Researcher: The site on this SH3b domain-containing protein from Alternaria mixes aromatic rings and other nonpolar groups with charged side chains and exposed backbone. A nanobody has to cover the greasy parts while compensating polar groups for the water it displaces. Which side chains manage that?

The target sequence is: MKVTALALAFLTSTAFALDPTVARRDPAAEMEKRAVVGATVLVDGLRYRTCPKTSCTAPGQYAKGTKIKLSCYTRTDTTTVNGDKGWAKVSGGVGNGRWVAMAKGTYVTWDAPLNAC

The starting nanobody is: QVQLVESGGGLVQAGGSLRLSCAASGFTSSPVSMAWFRRAPGKEREFVAAIHLPNGMTFYTDSVKGRFTISRDHAKNTVSLQMNSLRPEDTAVYYCAAIVYTTGTSPQTYYWGQGTRVTVSA

Co-folded model of the target and the binder:
Amino acid sequence: MKVTALALAFLTSTAFALDPTVARRDPAAEMEKRAVVGATVLVDGLRYRTCPKTSCTAPGQYAKGTKIKLSCYTRTDTTTVNGDKGWAKVSGGVGNGRWVAMAKGTYVTWDAPLNAC
Amino acid sequence: QVQLVESGGGLVQAGGSLRLSCAASGFTSSPVSMAWFRRAPGKEREFVAAIHLPNGMTFYTDSVKGRFTISRDHAKNTVSLQMNSLRPEDTAVYYCAAIVYTTGTSPQTYYWGQGTRVTVSA
């Protein structure tokens, strides 16, 4: 039973619909899904690594503002960085197939919902 | 409860300017980003611009670079979109979005405003 649908079903008049200023919550999984999403690096020296752990080799790093693409994320069997087990897999370009820590959204941000691996 | 209140939409001639504003309130966890998306008639909602709130970095879709500027106002969780050199192709309903980072299953949750209509006449 969805809260939005239930709220509308219980209203007997359209004049008492939800406040138009109340934001619609949309979990990322309910948005348009894409195989690869655009992302931007938020810190200088963001290492891309051979596996999603800080113990893994880092072949290189990105500068702040670098545009990259991400294919998926994992939170399983990863190093926790800034309280976040999330690591994202880079797709294409420099760092293809490598991993960057998400660090509660402080290392990288992206423009569409990111799928789990 | 989360509220996103957009304002500033309207009718403008091509080459003109508009400034959209979005005020966000009621968050229990501060958003990491605020953004503008737009939806033209018959099309899917598309990304326009975003600002990462902790560090102020801005991001734009290619078609608006150099014409649109996203900025954060002095009030927390309030953003504006300055739209210059408007074209008929910019005609759309513009939606404010607030993006909250989550550590559960999905890394992000989006909150959407109701939208404000921008019409650019030739």
């Amino acid at each position: 039973m969805k809260v939005t649908a239930l709220a509308l079903a219980f209203l007997t008049s359209t004049a008492f619909a939800l406040d138009p200023t109340v934001a619609r919550r949309d979990p990322a999984a309910e948005m348009e899904k894409r195989a690869v999403v655009g992302a931007t690096v938020l810190v200088d020296g963001l290492r891309y690594r051979t596996c999603p752990k800080t113990s893994c080799t880092a072949p290189g790093q990105y500068a702040k503002g670098t545009k990259i693409k991400l294919s998926c994320y994992t939170r399983t069997d990863t190093t926790t960085v800034n309280g976040d087990k999330g690591w994202a897999k880079v797709s294409g370009g420099v760092g293809n197939g490598r991993w960057v820590a998400m660090a509660k959204g402080t290392y990288v941000t992206w423009d569409a919902p990111l799928n789990a691996c | 409860q989360v509220q996103l209140v957009e304002s500033g939409g309207g009718l403008v001639q091509a080459g003109g300017s508009l400034r959209l504003s979005c005020a966000a309130s009621g968050f229990t966890s501060s958003p990491v980003s605020m953004a503008w998306f737009r939806r033209a008639p018959g099309k899917e909602r598309e990304f326009v611009a975003a600002i990462h709130l902790p560090n102020g970095m801005t991001f734009y879709t290619d078609s608006v670079k150099g014409r649109f500027t996203i900025s954060r106002d002095h009030a927390k969780n309030t953003v504006s979109l300055q739209m210059n050199s408007l074209r008929p192709e910019d005609t759309a309903v513009y939606y404010c979005a607030a993006i909250v980072y989550t550590t559960g299953t999905s890394p992000q949750t989006y909150y959407w405003g109701q939208g404000t209509r921008v019409t650019v006449s030739a």

Modeller: Every structure and outcome here is a computed prediction, with no laboratory measurement behind it. Numbering runs sequentially along each chain, not by an antibody scheme. Each mutant is compared with the template, meaning the best design so far.

Researcher: Does S33K, in the binder's CDR1, compromise recognition of the target?

Modeller: No, predicted recognition improves greatly. The serine only grazes target T109, whereas the lysine hydrogen-bonds to that threonine and to the backbone of target W110. Its length probably brings a donor to acceptors that serine cannot reach. Elsewhere, binder Q3 gains a hydrogen bond to target D19, and binder F37 settles against target M31. This mutant becomes the template.

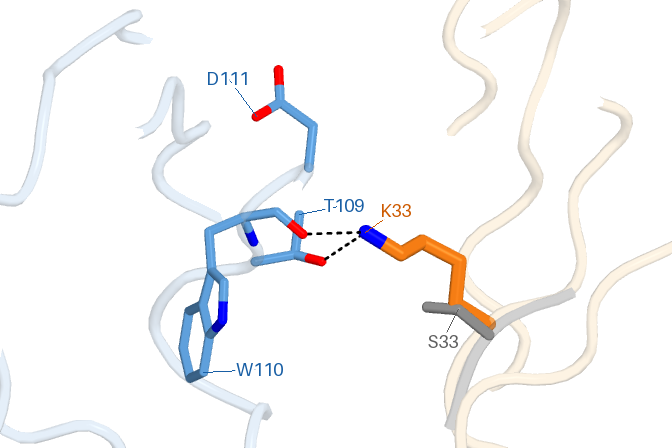
The S33K swap with target T109, W110 and D111, showing the old side chain in gray, the new one in orange and target residues in blue. The close-ups each come from a single predicted structure, whose polar contacts are dashed; the text counts only contacts that most of the models share.

Researcher: Does T109I, in the binder's CDR3, weaken binding?

Modeller: No, predicted binding looks unaffected. Threonine and isoleucine both rest against target R25, which suggests that this contact has no need of the hydroxyl. Binder Q3 loses its bond to target D19, and binder M57 its contact with target K64, at no evident cost. The template keeps threonine.

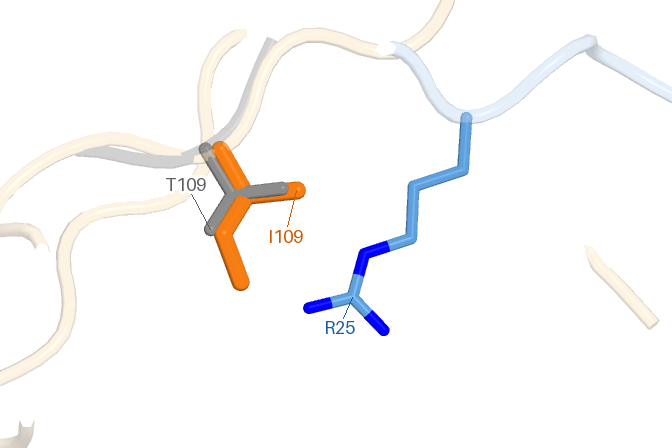
The binder's T109I swap beside target R25.

Researcher: Is K33F, back in CDR1, likely to hurt the interaction?

Modeller: Yes, it is predicted to hurt badly. Phenylalanine's side chain cannot donate the hydrogen bonds that lysine makes to target T109 and the W110 backbone, and its ring may fit poorly among those polar groups. That is an inference, since the mutant has no reliable modelled placement on the target. Lysine stays.

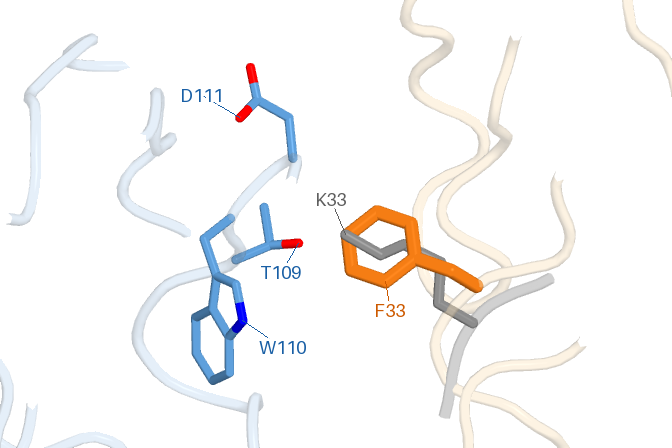
The K33F swap with target T109, W110 and D111.

Researcher: Is the P107H mutant, changed in CDR3, predicted to be the better binder?

Modeller: No, it is predicted to be far worse. The proline lies against the rings of target Y73 and W110, a common pairing for its compact, nonpolar ring. Histidine is larger and more polar, and it frees a backbone that proline restrains. Any of these could matter, but the modelled complex is too uncertain to show new contacts. Proline stays.

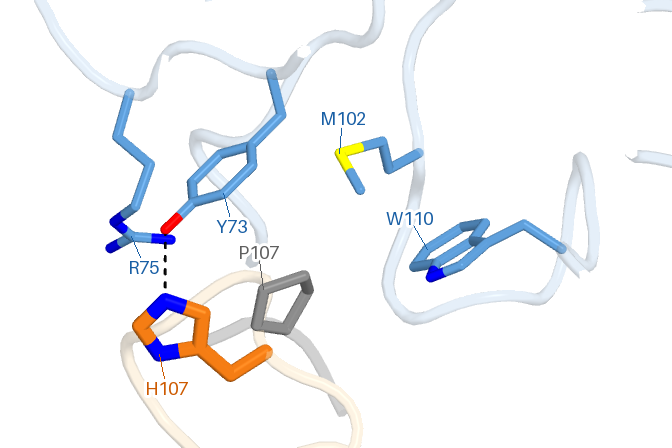
The P107H swap with target Y73, R75, M102 and W110.

Researcher: True or false: the CDR3 mutant T102D binds less tightly than the template does.

Modeller: False; it is predicted to bind more tightly. Both residues use their backbone to hydrogen-bond to target R75, so the direct contact doesn't explain the gain. A negative charge may suit the neighbourhood of that arginine, though no salt bridge appears. Elsewhere, binder Y101 meets target M102, binder Q1 meets target F16, and binder Q108 adds a bond to the backbone of target W110. T102D joins S33K in the template.

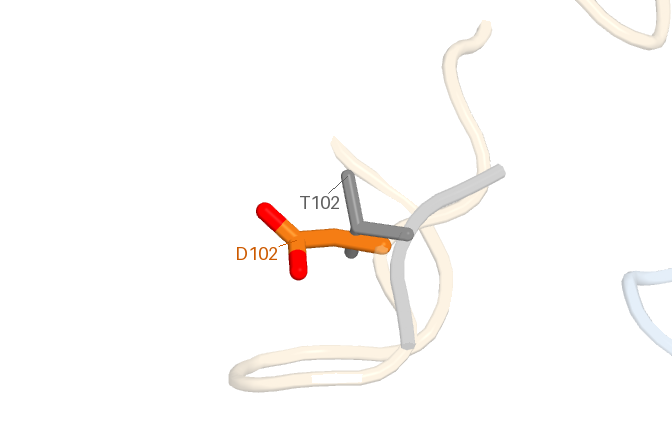
The binder's T102D swap, with no target residue close enough to be drawn.

Researcher: Any binding benefit from F59L, in CDR2?

Modeller: None. It's a predicted liability. Phenylalanine spans target T40 and T109, both on strands, while leucine reaches only T40. The smaller side chain apparently covers less of this surface. Binder E44 also ends up near target E32, a like charge. The template is unchanged.

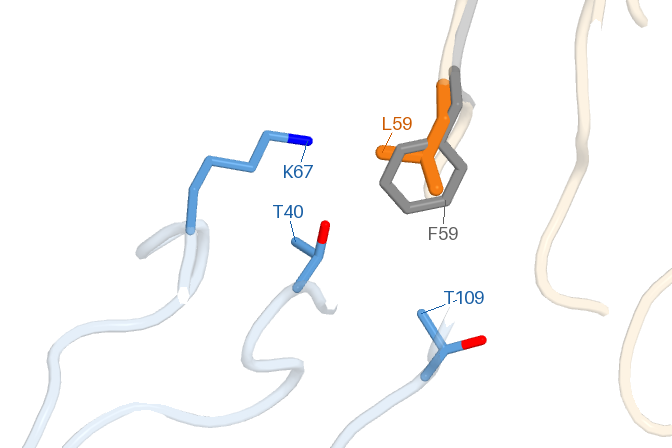
The F59L swap with target T40, K67 and T109.

Researcher: Does Y101R, in CDR3, compromise recognition?

Modeller: Yes, predicted recognition is severely compromised. The tyrosine hydrogen-bonds to target R75 and D84 while nestling among target D84, M102, K104, G105 and W110. Arginine might seem a partner for the aspartate, but it lacks the ring and would bring positive charge near target R75 and K104. No dependable arrangement emerges for the mutant, so that explanation is tentative. Tyrosine stays.

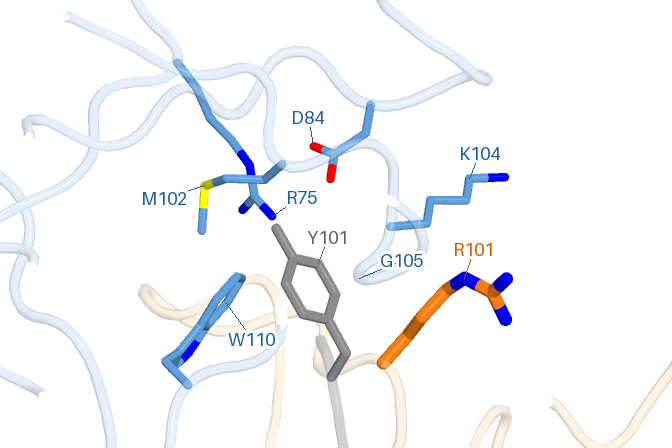
The Y101R swap with target R75, D84, M102, K104, G105 and W110.

Researcher: Does Q108M, further along CDR3, weaken binding?

Modeller: No, it strengthens predicted binding. Glutamine touches target W110 and hydrogen-bonds to it, including to its backbone. Methionine gives up that bonding but keeps the contact and extends it to target A112 and P113. Covering this nonpolar patch seems to be worth more than polar bonds that must compete with water. The gain comes even though binder Y101 loses its bond to target R75. Q108M enters the template.

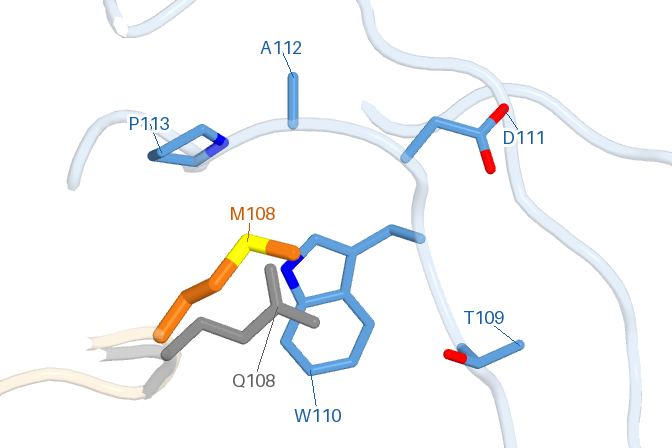
The Q108M swap with the target stretch from T109 to P113.

Researcher: Is F59E, in CDR2, likely to hurt the interaction?

Modeller: Yes, the predicted harm is large. In place of the ring's contact with target T40 and T109, glutamate hydrogen-bonds to T40 and forms a salt bridge with target K67, but it also sits near the negative target D111. Binder K33 gains a salt bridge with that aspartate and loses its bond to target T109. The new polar pairs apparently cannot repay the lost packing and the repulsion. Phenylalanine stays.

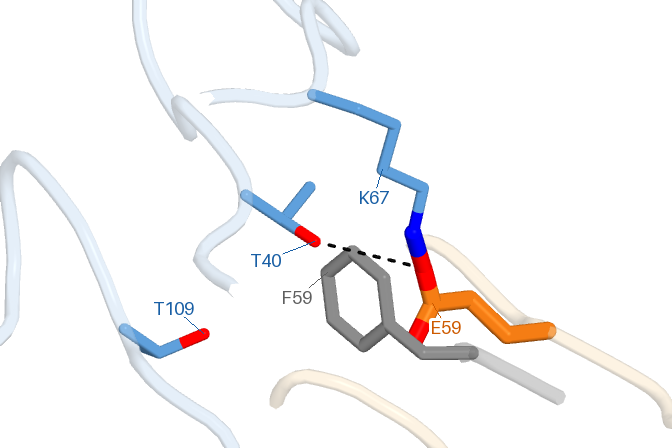
The F59E swap with target T40, K67 and T109.

Researcher: With T102D and Q108M now present, is the binder's T109I mutant predicted to bind better?

Modeller: No, it is predicted to be comparable. Either side chain again leans on target R25, and no other contact changes. The position seems indifferent to the choice between these branched residues in both backgrounds. The template keeps threonine.

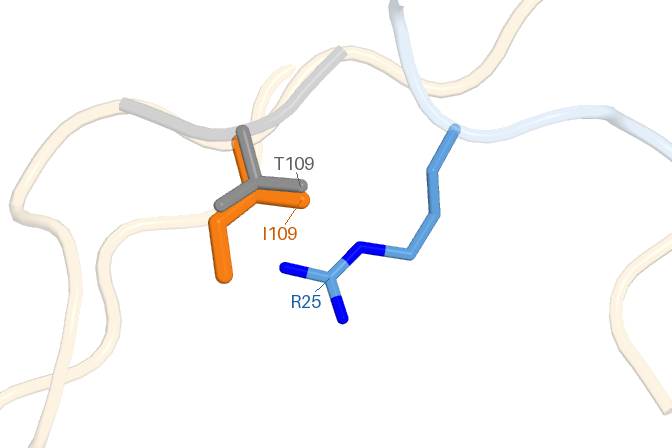
The binder's T109I swap beside target R25.

Researcher: True or false: the CDR3 mutant Y101F binds less tightly than the template does.

Modeller: True, it is predicted to bind far less tightly. Phenylalanine touches the same target residues as tyrosine, but without the hydroxyl it loses the hydrogen bond to target D84. That points to an important bond, perhaps because the ring otherwise covers a carboxylate without giving it a partner. Binder M108 also loses target A112 and P113, and binder Y110 loses that proline too. Tyrosine stays.

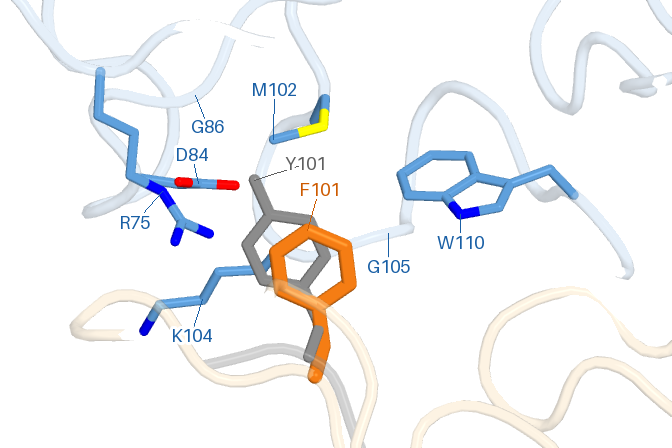
The Y101F swap among target residues including D84, M102, K104 and W110.

Researcher: Any binding benefit from P107Q, in CDR3?

Modeller: None; predicted binding is worse. In this template the proline sits against target Y73 and M102. Glutamine keeps contact with Y73 and hydrogen-bonds to it, but no longer touches the methionine. The bonds to target R75 also shift, with binder G104 and S106 gaining them and binder D102 losing its own. Proline may therefore supply loop shape as well as packing, and it stays.

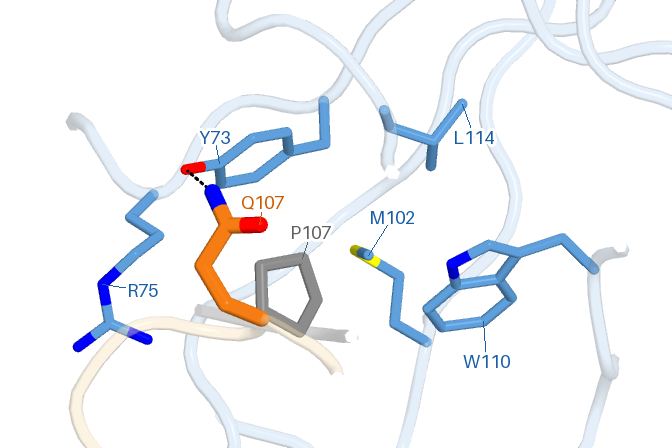
The P107Q swap with target Y73, R75, M102, W110 and L114.

Researcher: Does M108K, at the next CDR3 position, compromise recognition?

Modeller: Yes, predicted recognition falls sharply. Lysine still touches target W110 and bonds to its backbone, but it abandons target A112 and P113. Binder Y101 regains its bond to target R75 while losing contact with target M102 and W110. As with glutamine, a polar tip seems a poorer match for this patch than methionine, and a charged one probably costs more to strip of water. Methionine stays.

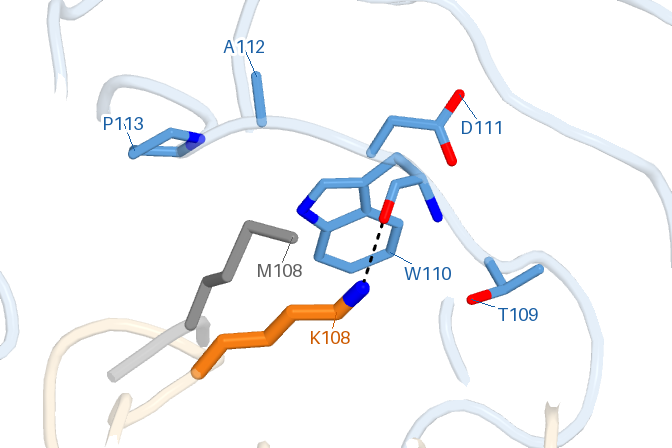
The M108K swap with the target stretch from T109 to P113.

Researcher: Does T103W, also in CDR3, weaken binding?

Modeller: Yes, modelled binding is much weaker. The backbone bond to target R75 survives, as does contact with target D84. Tryptophan, however, lies against R75 and gives up threonine's contact with target K104, while binder V32 parts from target G105. The bulky ring may disturb how the loop sits, though these modest changes don't fully explain so large a drop. Threonine stays.

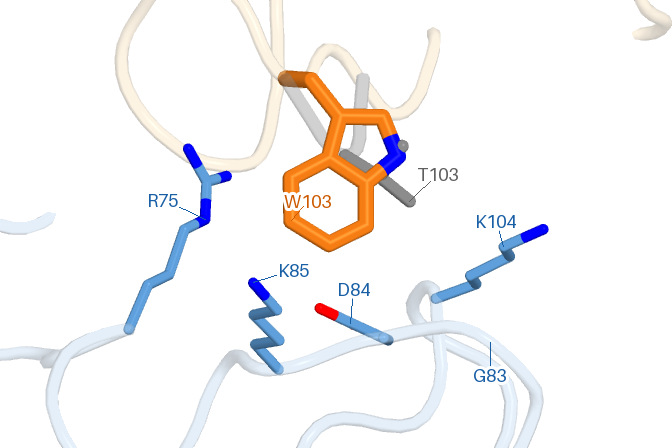
The T103W swap with target R75, G83, D84, K85 and K104.

Researcher: Is Y110Q, late in the binder's CDR3, likely to hurt the interaction?

Modeller: No, the predicted interaction stays about the same. Tyrosine contacts target M31 and P113. Glutamine contacts target E30 and M31 and hydrogen-bonds to the M31 backbone. Those gains may offset the losses, which include binder M108's contact with target W110 and binder M57's with target K64. The template keeps tyrosine.

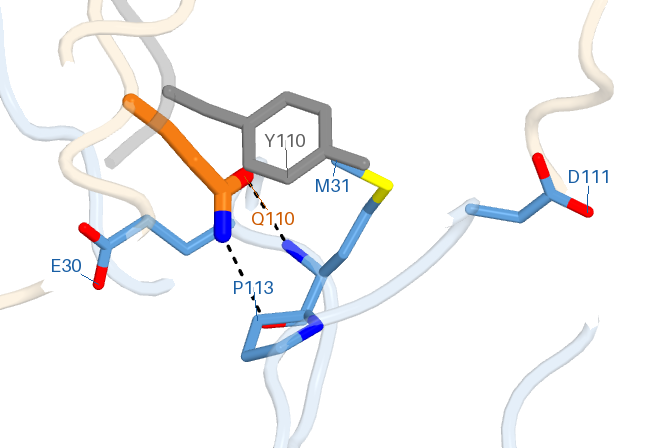
The binder's Y110Q swap with target E30, M31, D111 and P113.

Researcher: Is the CDR3 mutant P107S predicted to be the better binder?

Modeller: No, it is predicted to be much worse. Serine makes no lasting contact with the target, so proline's packing against target Y73 and M102 disappears. Bonds to target R75 move from binder D102 and T105 to binder G104 and S106. Since a small replacement suffers as well as the larger ones, bulk alone is an unlikely explanation, and proline's rigid, nonpolar ring seems to matter. The template is unchanged.

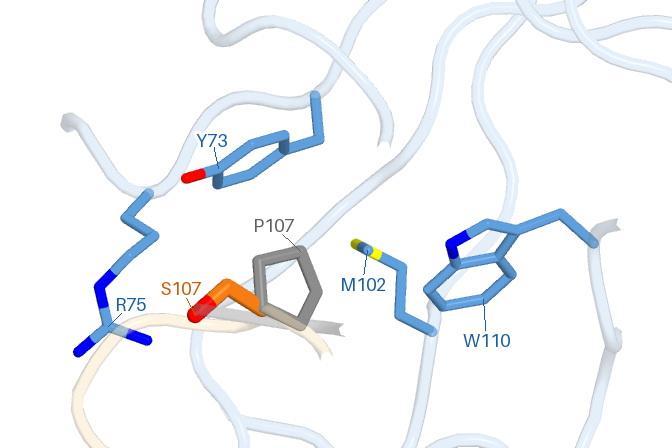
The P107S swap with target Y73, R75, M102 and W110.

Researcher: True or false: the Y111F mutant, changed at the end of CDR3, binds less tightly than the template does.

Modeller: False; predicted binding is roughly equal. Both rings lie against target R25, and phenylalanine also touches target A23. Unlike binder Y101, this tyrosine makes no hydrogen bond to the target, which probably explains why its hydroxyl is dispensable. The swap is not carried forward.

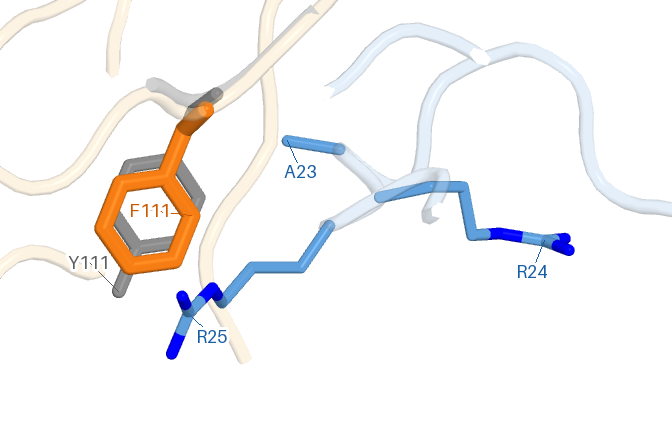
The Y111F swap with target A23, R24 and R25.

Researcher: Any binding benefit from G104P, in the middle of CDR3?

Modeller: None. It's a serious predicted liability. Glycine only brushes target R75, whereas proline makes a backbone hydrogen bond to it. Binder D102, however, trades its backbone bond to R75 for a salt bridge and comes near the like charge of target D84. Binder T103 also loses contact with target D84 and K104. Proline's restricted backbone probably reshapes a turn that glycine accommodates. Glycine stays.

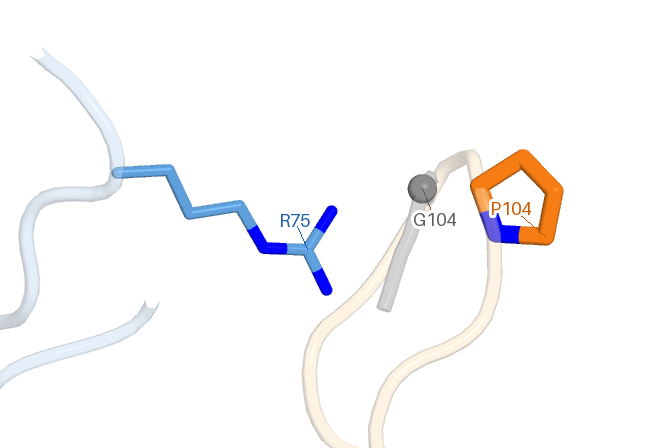
The G104P swap beside target R75.

Researcher: Does F59L in CDR2 compromise recognition now that the template carries Q108M?

Modeller: Yes, and here the predicted loss is large. Where phenylalanine covers target T40 and T109, leucine only skims target T40 and K67. Binder V32 also loses target G105. Leucine fares worse in both backgrounds, consistent with a need for the broad ring, though the contacts don't show why it sits more loosely here. Phenylalanine stays.

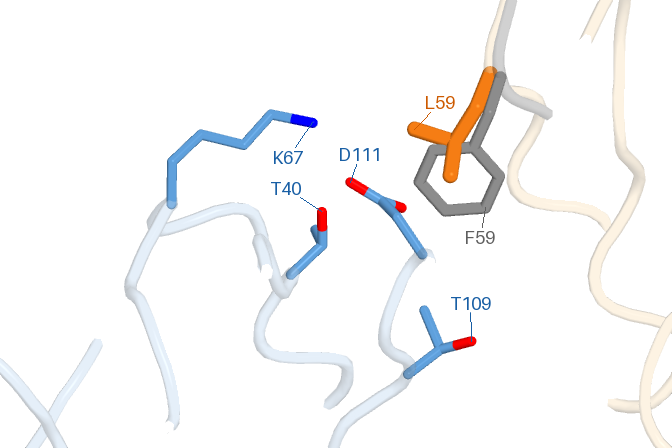
The F59L swap with target T40, K67, T109 and D111.

Researcher: Which design ranks best overall?

Modeller: The template carrying S33K, T102D and Q108M. Its predicted binding is far better than that of the starting nanobody, and its interface is modelled with confidence.

Its sequence is: QVQLVESGGGLVQAGGSLRLSCAASGFTSSPVKMAWFRRAPGKEREFVAAIHLPNGMTFYTDSVKGRFTISRDHAKNTVSLQMNSLRPEDTAVYYCAAIVYDTGTSPMTYYWGQGTRVTVSA

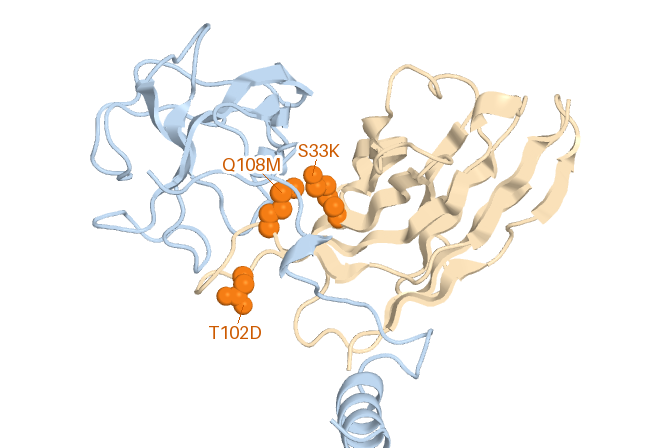
The whole final complex, with the target in pale blue, the binder in pale orange and the side chains that differ from the start as orange spheres.

Researcher: What does this target want from a binder?

Modeller: The predictions favor well-placed hydrogen bonds alongside close nonpolar packing. For the bonds, they favor a long donor, lysine, at binder position 33 to reach target T109 and the W110 backbone, and tyrosine at binder 101 with its hydroxyl on target D84. For packing, they favor phenylalanine at binder 59 across target T40 and T109, proline at binder 107 against target Y73 and M102, and methionine at binder 108 along target W110, A112 and P113.

They also favor a CDR3 turn that offers its backbone to target R75, with aspartate at binder 102, compact threonine at 103 and glycine at 104. Binder framework residues V2, L4 and W112 pair backbones with the target loop from T21 to R24, though no swap tests them. Binder positions 109 to 111 tolerate the replacements tried, without gaining from them.

The predictions argue against charge at binder 59, 101 or 108, large rings at 33 or 103, leucine at 59, removal of the hydroxyl at 101, proline at 104 and loss of proline at 107. They do not reliably reward a new hydrogen bond or salt bridge when it comes at the expense of packing or loop shape.